# Editing a nanobody against an ArsR family regulator

The target is an ArsR family transcriptional regulator from Oceanospirillales.

Target sequence: MTPVELMKLLADETRLTSVIAMKSGPRCVCDLMEILQLSQPKVSRHLAILREAGLVETERRGQWVYYSLVPQLPAWVDQTINALAPVVIESVMESTPGITITPGESSACC

Starting nanobody, numbered sequentially along the chain: DVQLQESGGGLVQAGGSLRLSCAASGSILSMQLMGWWRQAPGKEREFVARIYSNGNIRLADSVKGRFTISIDSAENTLALQMNRLKPEDTAVYYCFAYDNNGYWGQGTQVTVSS

Modelled complex:
């Protein structure tokens, strides 16, 4: 993955927010729908883009699919995401009052 | 898991001052972002002030020049000094912290009488 490829992946509010939300751990699509305030098809399309680019992986846990960041990303990729995280969190909370990004997974996965 | 507890709220006359504190169960210095949000009755929660780990501060326009945010590393607390309080500042004030997980306190009531 080149720096420009990473920038193009993150140059979408849905994909960027999803990536930051996954820094606290795996998320099912229902968690991301609540955080992003978007329908499942829209969220799933963006997650597929992230997965195909090698930034996100999936794990089936019973009847649920969980999305997480790939655990051994190149250091410069990981550091780029870490640097963006506080700024994205601040922006999400300002633009979507009442939305709380909570740690851990929701038990209600679709 | 980090727990946040606000204190220092209360009733104060307009023009007065209050100092809010937010105590953390974990190291406050490990947080990438800390700040204060507030919620008035019948309104949505709104931004008040935040500080990044490098010391960069942002204040809402409505509180600039009146409020100061700071970290007290010795006490492991985040503080909000509120001066020249107005009735419009009446709200529940919430502490927020982020370390790849987001944490909210329970809130402390601030009431400013005219």
């Amino acid at each position: 993955m080149t720096p420009v490829e990473l920038m193009k992946l993150l140059a979408d509010e849905t994909r960027l927010t999803s990536v930051i939300a996954m820094k606290s751990g795996p998320r099912c699509v229902c968690d991301l729908m609540e955080i992003l305030q978007l329908s499942q098809p829209k969220v799933s399309r963006h997650l597929a883009i992230l997965r195909e680019a090698g930034l996100v992986e999936t794990e089936r846990r019973g009847q649920w699919v969980y999305y997480s960041l790939v655990p051994q990303l190149p250091a410069w990729v990981d550091q780029t995401i870490n640097a963006l995280a506080p700024v994205v969190i601040e922006s999400v909370m300002e633009s979507t009052p009442g939305i709380t990004i909570t740690p851990g997974e929701s038990s209600a996965c679709c | 898991d980090v727990q946040l507890q606000e204190s220092g709220g209360g009733l104060v006359q307009a023009g007065g001052s209050l100092r809010l504190s937010c105590a953390a169960s974990g190291s406050i210095l490990s947080m990438q972002l800390m700040g204060w949000w507030r919620q008035a009755p019948g309104k949505e929660r709104e931004f008040v002030a935040r500080i990044y780990s490098n010391g960069n501060i942002r204040l809402a326009d409505s509180v600039k020049g009146r409020f100061t945010i700071s970290i007290d590393s010795a006490e492991n607390t985040l503080a909000l000094q509120m001066n020249r309080l107005k009735p419009e500042d009446t709200a529940v004030y919430y502490c927020f912290a982020y370390d790849n997980n987001g944490y909210w306190g329970q809130g402390t009531q601030v009431t400013v009488s005219s």

All structures and outcomes described here were computed rather than measured.

## Design 1: R58H

With R58H, the predicted interaction was severely undermined. In the starting design, our first reference, Arg58 in the binder's CDR2 formed salt bridges with Glu90 and Glu94, which lie a turn apart on a target helix. With histidine there, no reliable pose emerged. Histidine is shorter than arginine and mostly neutral, so it probably lacked both the reach and the charge to pair with the glutamates. The edit was dropped.

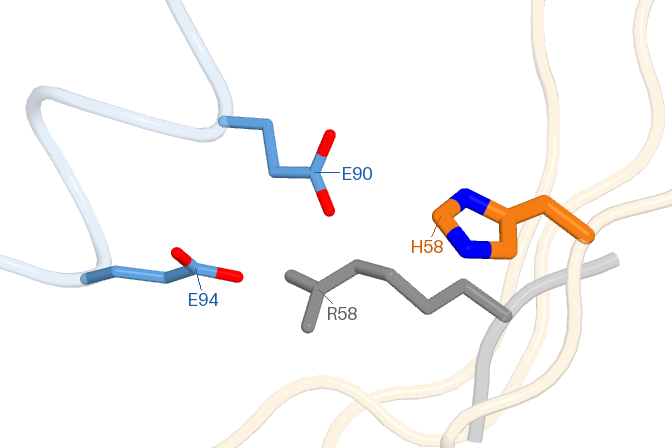
R58H beside the target's Glu90 and Glu94, with the old side chain in gray, the new one in orange and target residues in blue. Only one of the repeated predictions is pictured each time, with dashes for its possible hydrogen bonds; only those that persist from model to model count as bonds in the text.

## Design 2: Y98S and N101F

The variant carrying Y98S and N101F, both in CDR3, was predicted to bind far less tightly than the reference. The binder's Tyr98 had rested against Ala85, Pro86 and Ile89, a nonpolar patch on the target, while its Asn101 touched the target's Ser24 and Pro103. The variant could not be placed with confidence. Serine may have left the patch uncovered, or phenylalanine may have crowded the neighboring loops, but the two effects could not be separated. Neither edit was kept.

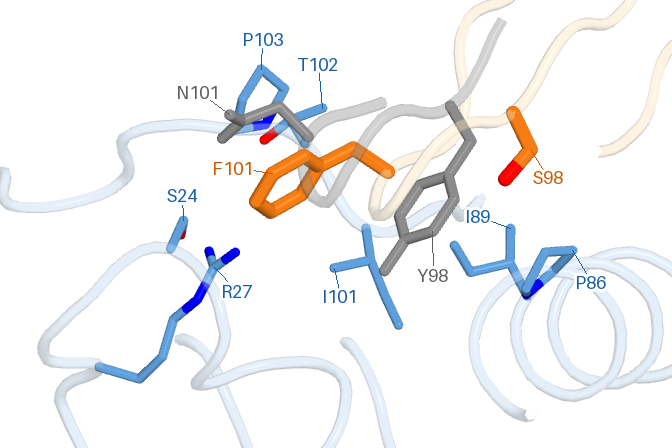
Y98S and N101F, with target residues including Ser24, Pro86, Ile89 and Pro103.

## Design 3: N100L

The predicted effect of N100L was to leave binding about where it was. Asn100, in the binder's CDR3, had leaned on the target's Lys23 and shared a backbone-to-backbone hydrogen bond with Ser24. Leucine kept the Lys23 contact, plausibly because it suits the hydrocarbon stem of a lysine. The hydrogen bond disappeared at no apparent net cost, and the reference stayed as it was.

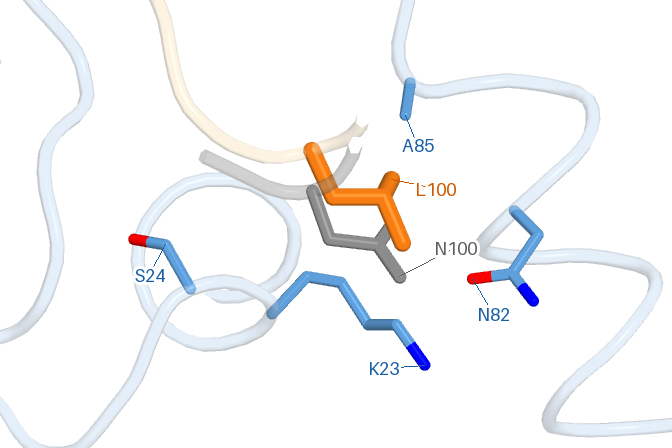
N100L near the target's Lys23, Ser24, Asn82 and Ala85.

## Design 4: Y98F

Y98F sharply weakened the modelled interaction. Phenylalanine retains the ring that the binder's Tyr98 laid against the target's Ala85, Pro86 and Ile89, yet the complex no longer had a convincing pose. Only a hydroxyl had been removed, and no hydrogen bond to the target had been seen for it, so the contacts did not explain a loss this large. Tyrosine stayed.

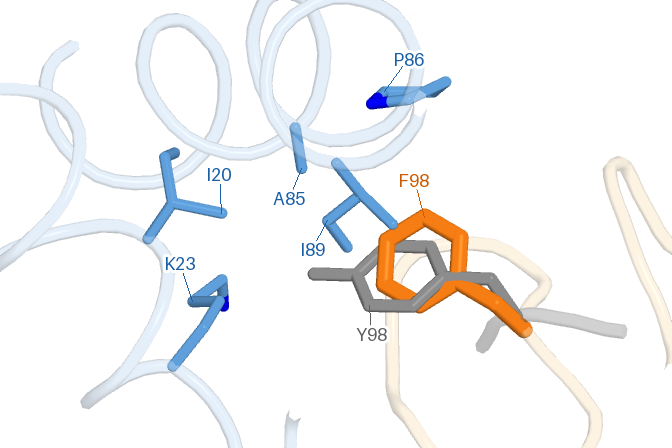
Y98F with the target's Ile20, Lys23, Ala85, Pro86 and Ile89.

## Design 5: Y98M

The Y98M variant was expected to bind much more weakly than the reference. Methionine is hydrophobic enough for the target's Ala85, Pro86 and Ile89, but no dependable pose was found. A flexible chain may be a poor substitute for a flat ring, although phenylalanine had fared badly too. The starting design seemed sensitive to changes at this position, and it remained the reference.

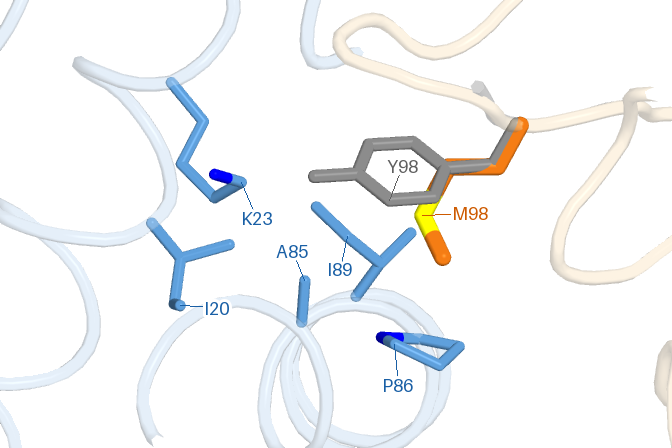
Y98M laid onto the earlier design's pose, near the target's Ala85, Pro86 and Ile89.

## Design 6: N54D

The predicted effect of N54D was stronger binding. Position 54 lies in the binder's CDR2, and neither asparagine nor aspartate made a lasting contact with the target. Elsewhere, the binder's Gln32 lost its hydrogen bond to the backbone of the target's Asn82, and the binder's Trp104 drew away from the target's Thr100.

These contacts did not account for the gain. The added negative charge may have influenced the loop's shape, but that is conjecture. The N54D design became the reference.

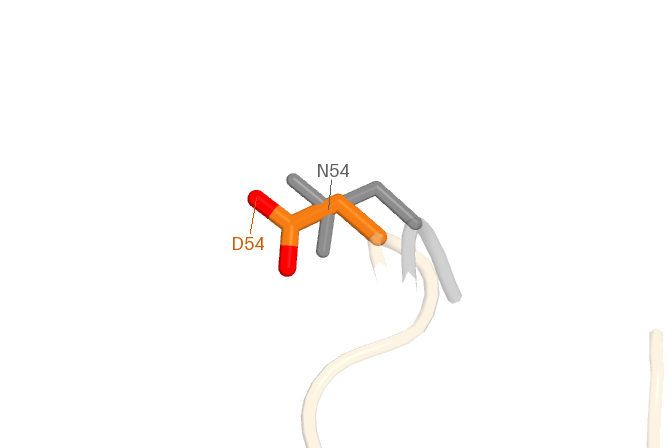
N54D, with no target residue close enough to be drawn.

## Design 7: F96M and N101S

Together, F96M and N101S weakened the predicted interaction. Phe96, in the binder's CDR3, had touched both Ile89 and Met93 of the target, whereas methionine reached only Met93. At binder position 101, serine preserved asparagine's contact with the target's Pro103, and the binder's Gln32 regained its hydrogen bond to Asn82.

Thinner coverage of the target's hydrophobic surface is a possible cause, though neither edit was tested alone. Both were set aside.

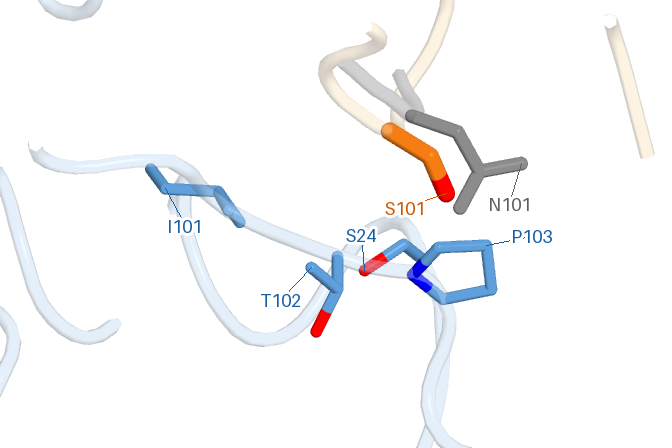
N101S near the target's Ser24, Ile101, Thr102 and Pro103.

## Design 8: R58M

The R58M variant was predicted to hold the target far less tightly than the reference. Methionine offers much of arginine's length but none of its charge, so it cannot form the salt bridges to the target's Glu90 and Glu94. As with histidine, the pose became uncertain, suggesting that a long side chain alone was not enough. The binder kept Arg58.

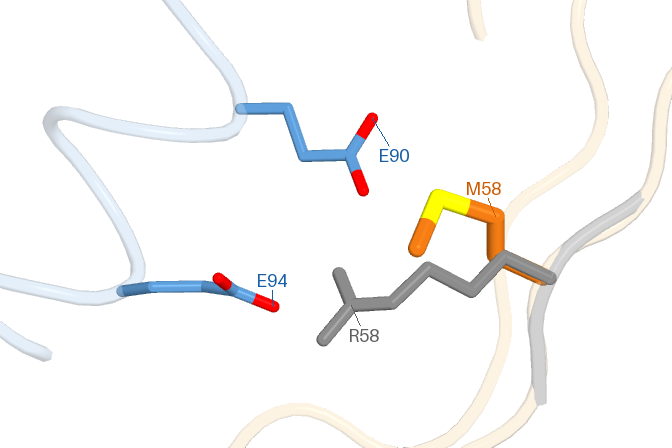
R58M laid onto the earlier design's pose, beside the target's Glu90 and Glu94.

## Design 9: R50Y

The computed effect of R50Y was much weaker binding. Arg50, also in the binder's CDR2, had lain against the target's Glu90 and formed a salt bridge with it. With tyrosine, the nanobody had no well-defined placement. Tyrosine can donate a hydrogen bond, but its neutral, rigid ring probably could not stand in for a flexible, positively charged partner. The edit was discarded.

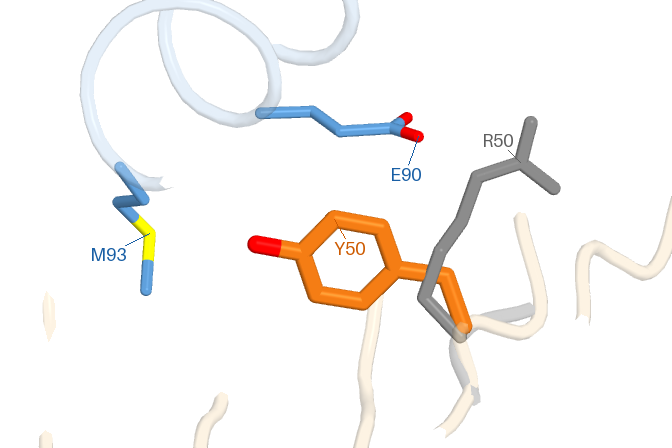
R50Y laid onto the earlier design's pose, near the target's Glu90 and Met93.

## Design 10: G102M

With G102M, the modelled interaction was reinforced. Gly102, in the binder's CDR3, had contributed only a backbone-to-backbone hydrogen bond with the target's Ile101. Methionine preserved that bond and added packing against Met93 on the target helix and Ile99, Thr100 and Ile101 in the loop that follows. A flexible nonpolar side chain seems to have filled space that glycine left empty.

The surroundings shifted too. The binder's Leu33 picked up the target's Ile89 while Phe96 let go of it, and the binder's Asn101 gained a hydrogen bond to Ser24 and a contact with Thr102. The new reference carried N54D and G102M.

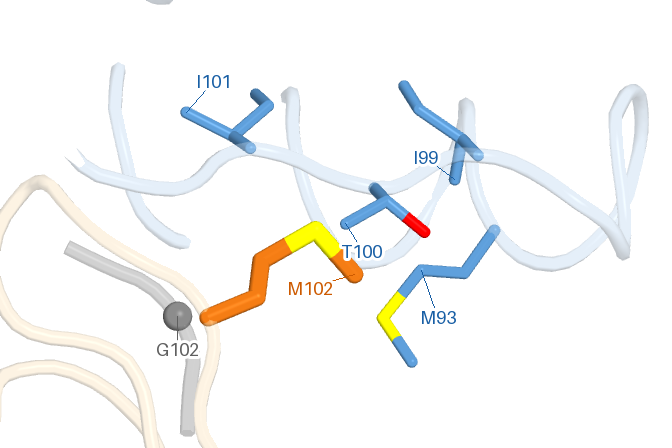
G102M among the target's Met93, Ile99, Thr100 and Ile101.

## Design 11: N56S

The N56S variant was expected to bind about as tightly as the reference. Neither residue at this position in the binder's CDR2 touched the target consistently. Exchanging one small polar side chain for another away from the contacts would plausibly matter little. The edit was not carried forward.

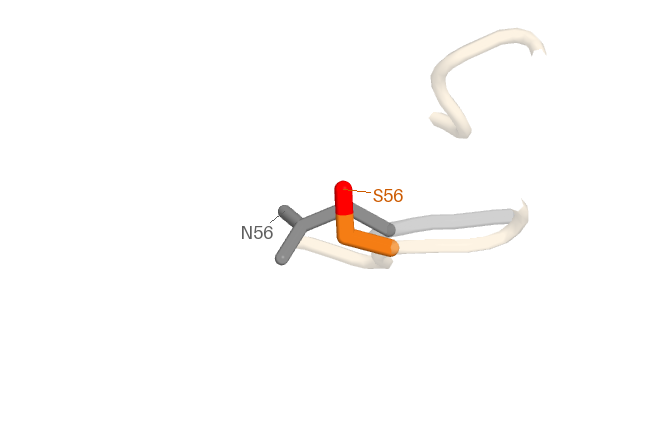
N56S, with no target residue near enough to appear.

## Design 12: R58E

The expected effect of R58E was a steep drop in binding. The edit put a negative charge where the binder's arginine had paired with the target's Glu90 and Glu94, and no trustworthy pose resulted. Repulsion may have contributed, but histidine and methionine had also been very costly. The simplest reading of all three is that the missing arginine salt bridges were the problem. The reference was unchanged.

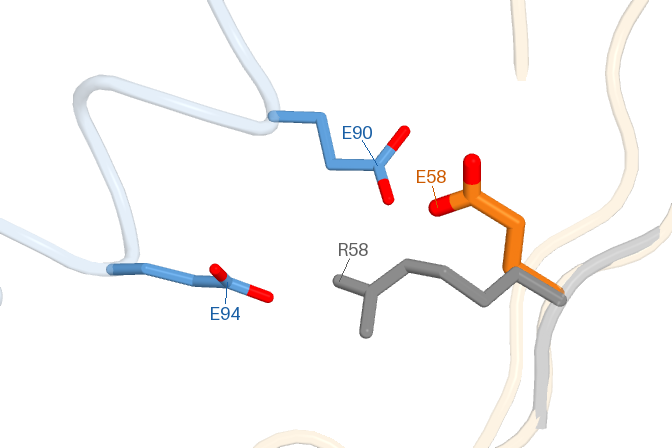
R58E laid onto the earlier design's pose, beside the target's Glu90 and Glu94.

## Design 13: R50Y

R50Y, now made alongside Met102, again badly undermined the predicted interaction. Tyrosine could not reproduce the salt bridge from the binder's Arg50 to the target's Glu90, and the model settled on no credible pose. The extra packing in CDR3 apparently could not make up for losing this charge pair, so Arg50 was retained.

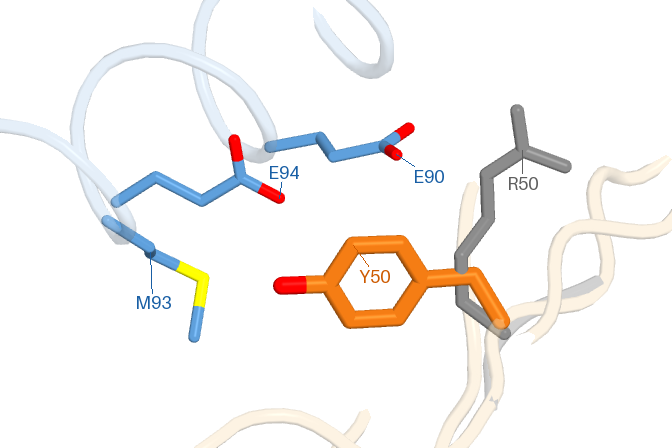
R50Y laid onto the earlier design's pose, near the target's Glu90, Met93 and Glu94.

## Design 14: Y98F

On the current reference, the Y98F variant was predicted to bind about as tightly as its parent. Phenylalanine covered the target's Ala85, Pro86 and Ile89 just as tyrosine had, although the binder's Leu33 lost touch with Ile89 and Glu90.

The same edit had been very damaging in the starting design. Perhaps the binder, now carrying Asp54 and Met102, was anchored well enough to absorb a small disturbance. An edit's effect can depend on the rest of the sequence. With nothing gained, Tyr98 stayed.

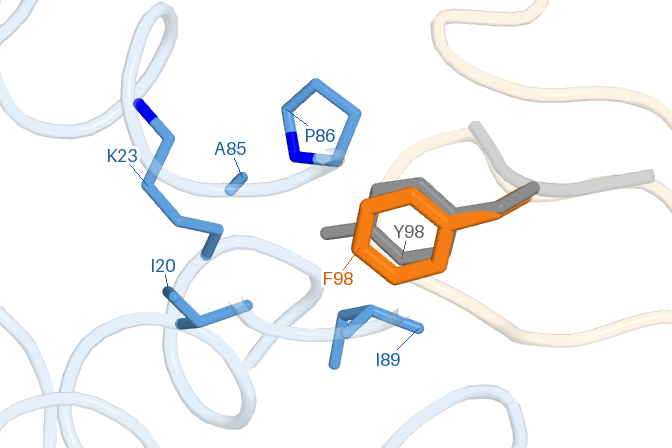
Y98F beside the target's Ala85, Pro86 and Ile89, with Ile20 and Lys23 also drawn.

## Design 15: Y98W

The predicted effect of Y98W was weaker binding. Tryptophan kept the contact with the target's Ile89 but left Ala85 and Pro86 for Ile20 and Ile101. The binder's Asn100 and Asn101 lost their packing against Ser24 and Thr102, respectively. New contacts from the binder's Gln32 to Asn82, Leu33 to Pro86 and Glu44 to Pro97 evidently did not compensate.

The larger double ring may have needed a different berth, nudging the rest of CDR3 out of place. The edit was not adopted.

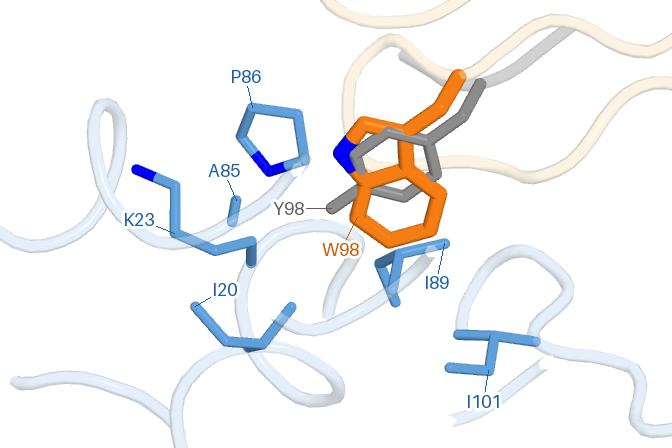
Y98W among the target's Ile20, Lys23, Ala85, Pro86, Ile89 and Ile101.

## Design 16: D99R and N101A

Combined, D99R and N101A strengthened the predicted interaction. Both sit in the binder's CDR3, where position 99 made no steady target contact before or after. Alanine at 101 gave up asparagine's hydrogen bond to the target's Ser24 but still touched Thr102 and Pro103. Meanwhile, the backbone of the binder's Asn100 formed a hydrogen bond to Ser24, its Gln32 bonded to Asn82 again, and its Asp1 met Pro103. The binder's Tyr98 lost contact with Pro86.

Alanine may have let the loop settle closer, or arginine's charge may have suited the acidic target, but neither edit could be credited alone. Both were kept.

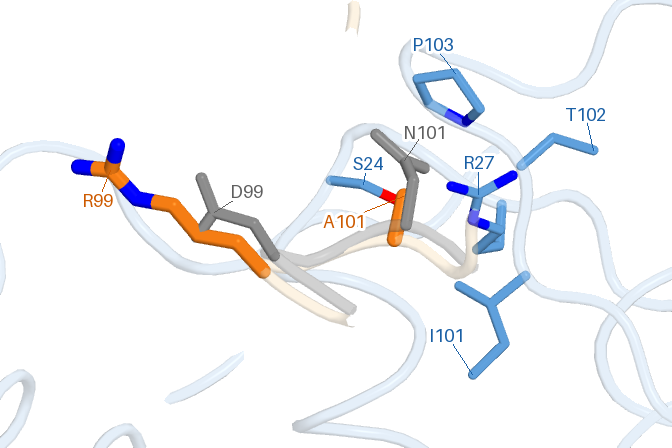
D99R and N101A, with the target's Ser24, Arg27, Ile101, Thr102 and Pro103.

## The final design

The best design combined N54D, D99R, N101A and G102M. It had a confidently modelled interface and was predicted to bind far better than the starting nanobody.

Final sequence: DVQLQESGGGLVQAGGSLRLSCAASGSILSMQLMGWWRQAPGKEREFVARIYSDGNIRLADSVKGRFTISIDSAENTLALQMNRLKPEDTAVYYCFAYRNAMYWGQGTQVTVSS

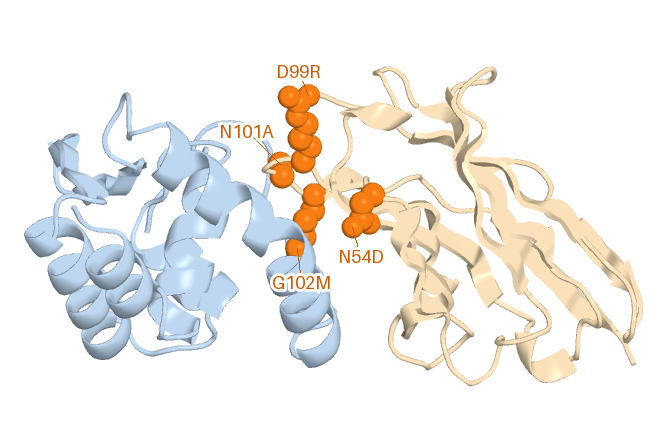
The final complex, with the target in pale blue, the binder in pale orange and the side chains that differ from the start as orange spheres.

## What this target wants from a binder

The predictions favor arginine at binder positions 50 and 58, facing the acidic part of the target helix. In the final model both formed salt bridges with the target's Glu90, which also took a hydrogen bond from the binder's Tyr52. Every replacement tried for either arginine was very costly.

They also favor nonpolar cover for the target's Ala85, Ile89 and Met93. A single aromatic ring suited binder position 98, with tyrosine the safer choice and phenylalanine tolerated only in the later background. The binder's Phe96, Trp37 and Trp104 lay against Met93. Methionine at binder position 102 gave the gain most easily explained, packing between the helix and the target's Ile99 to Ile101 while keeping its backbone hydrogen bond.

Binder positions 56 and 100 tolerated the substitutions tried. Asp54 helped for reasons the contacts did not reveal, and Arg99 with Ala101 was supported only as a pair. The predictions argue against giving up the positive charge at 50 or 58, putting methionine or tryptophan at 98, or using the pairs Y98S with N101F and F96M with N101S.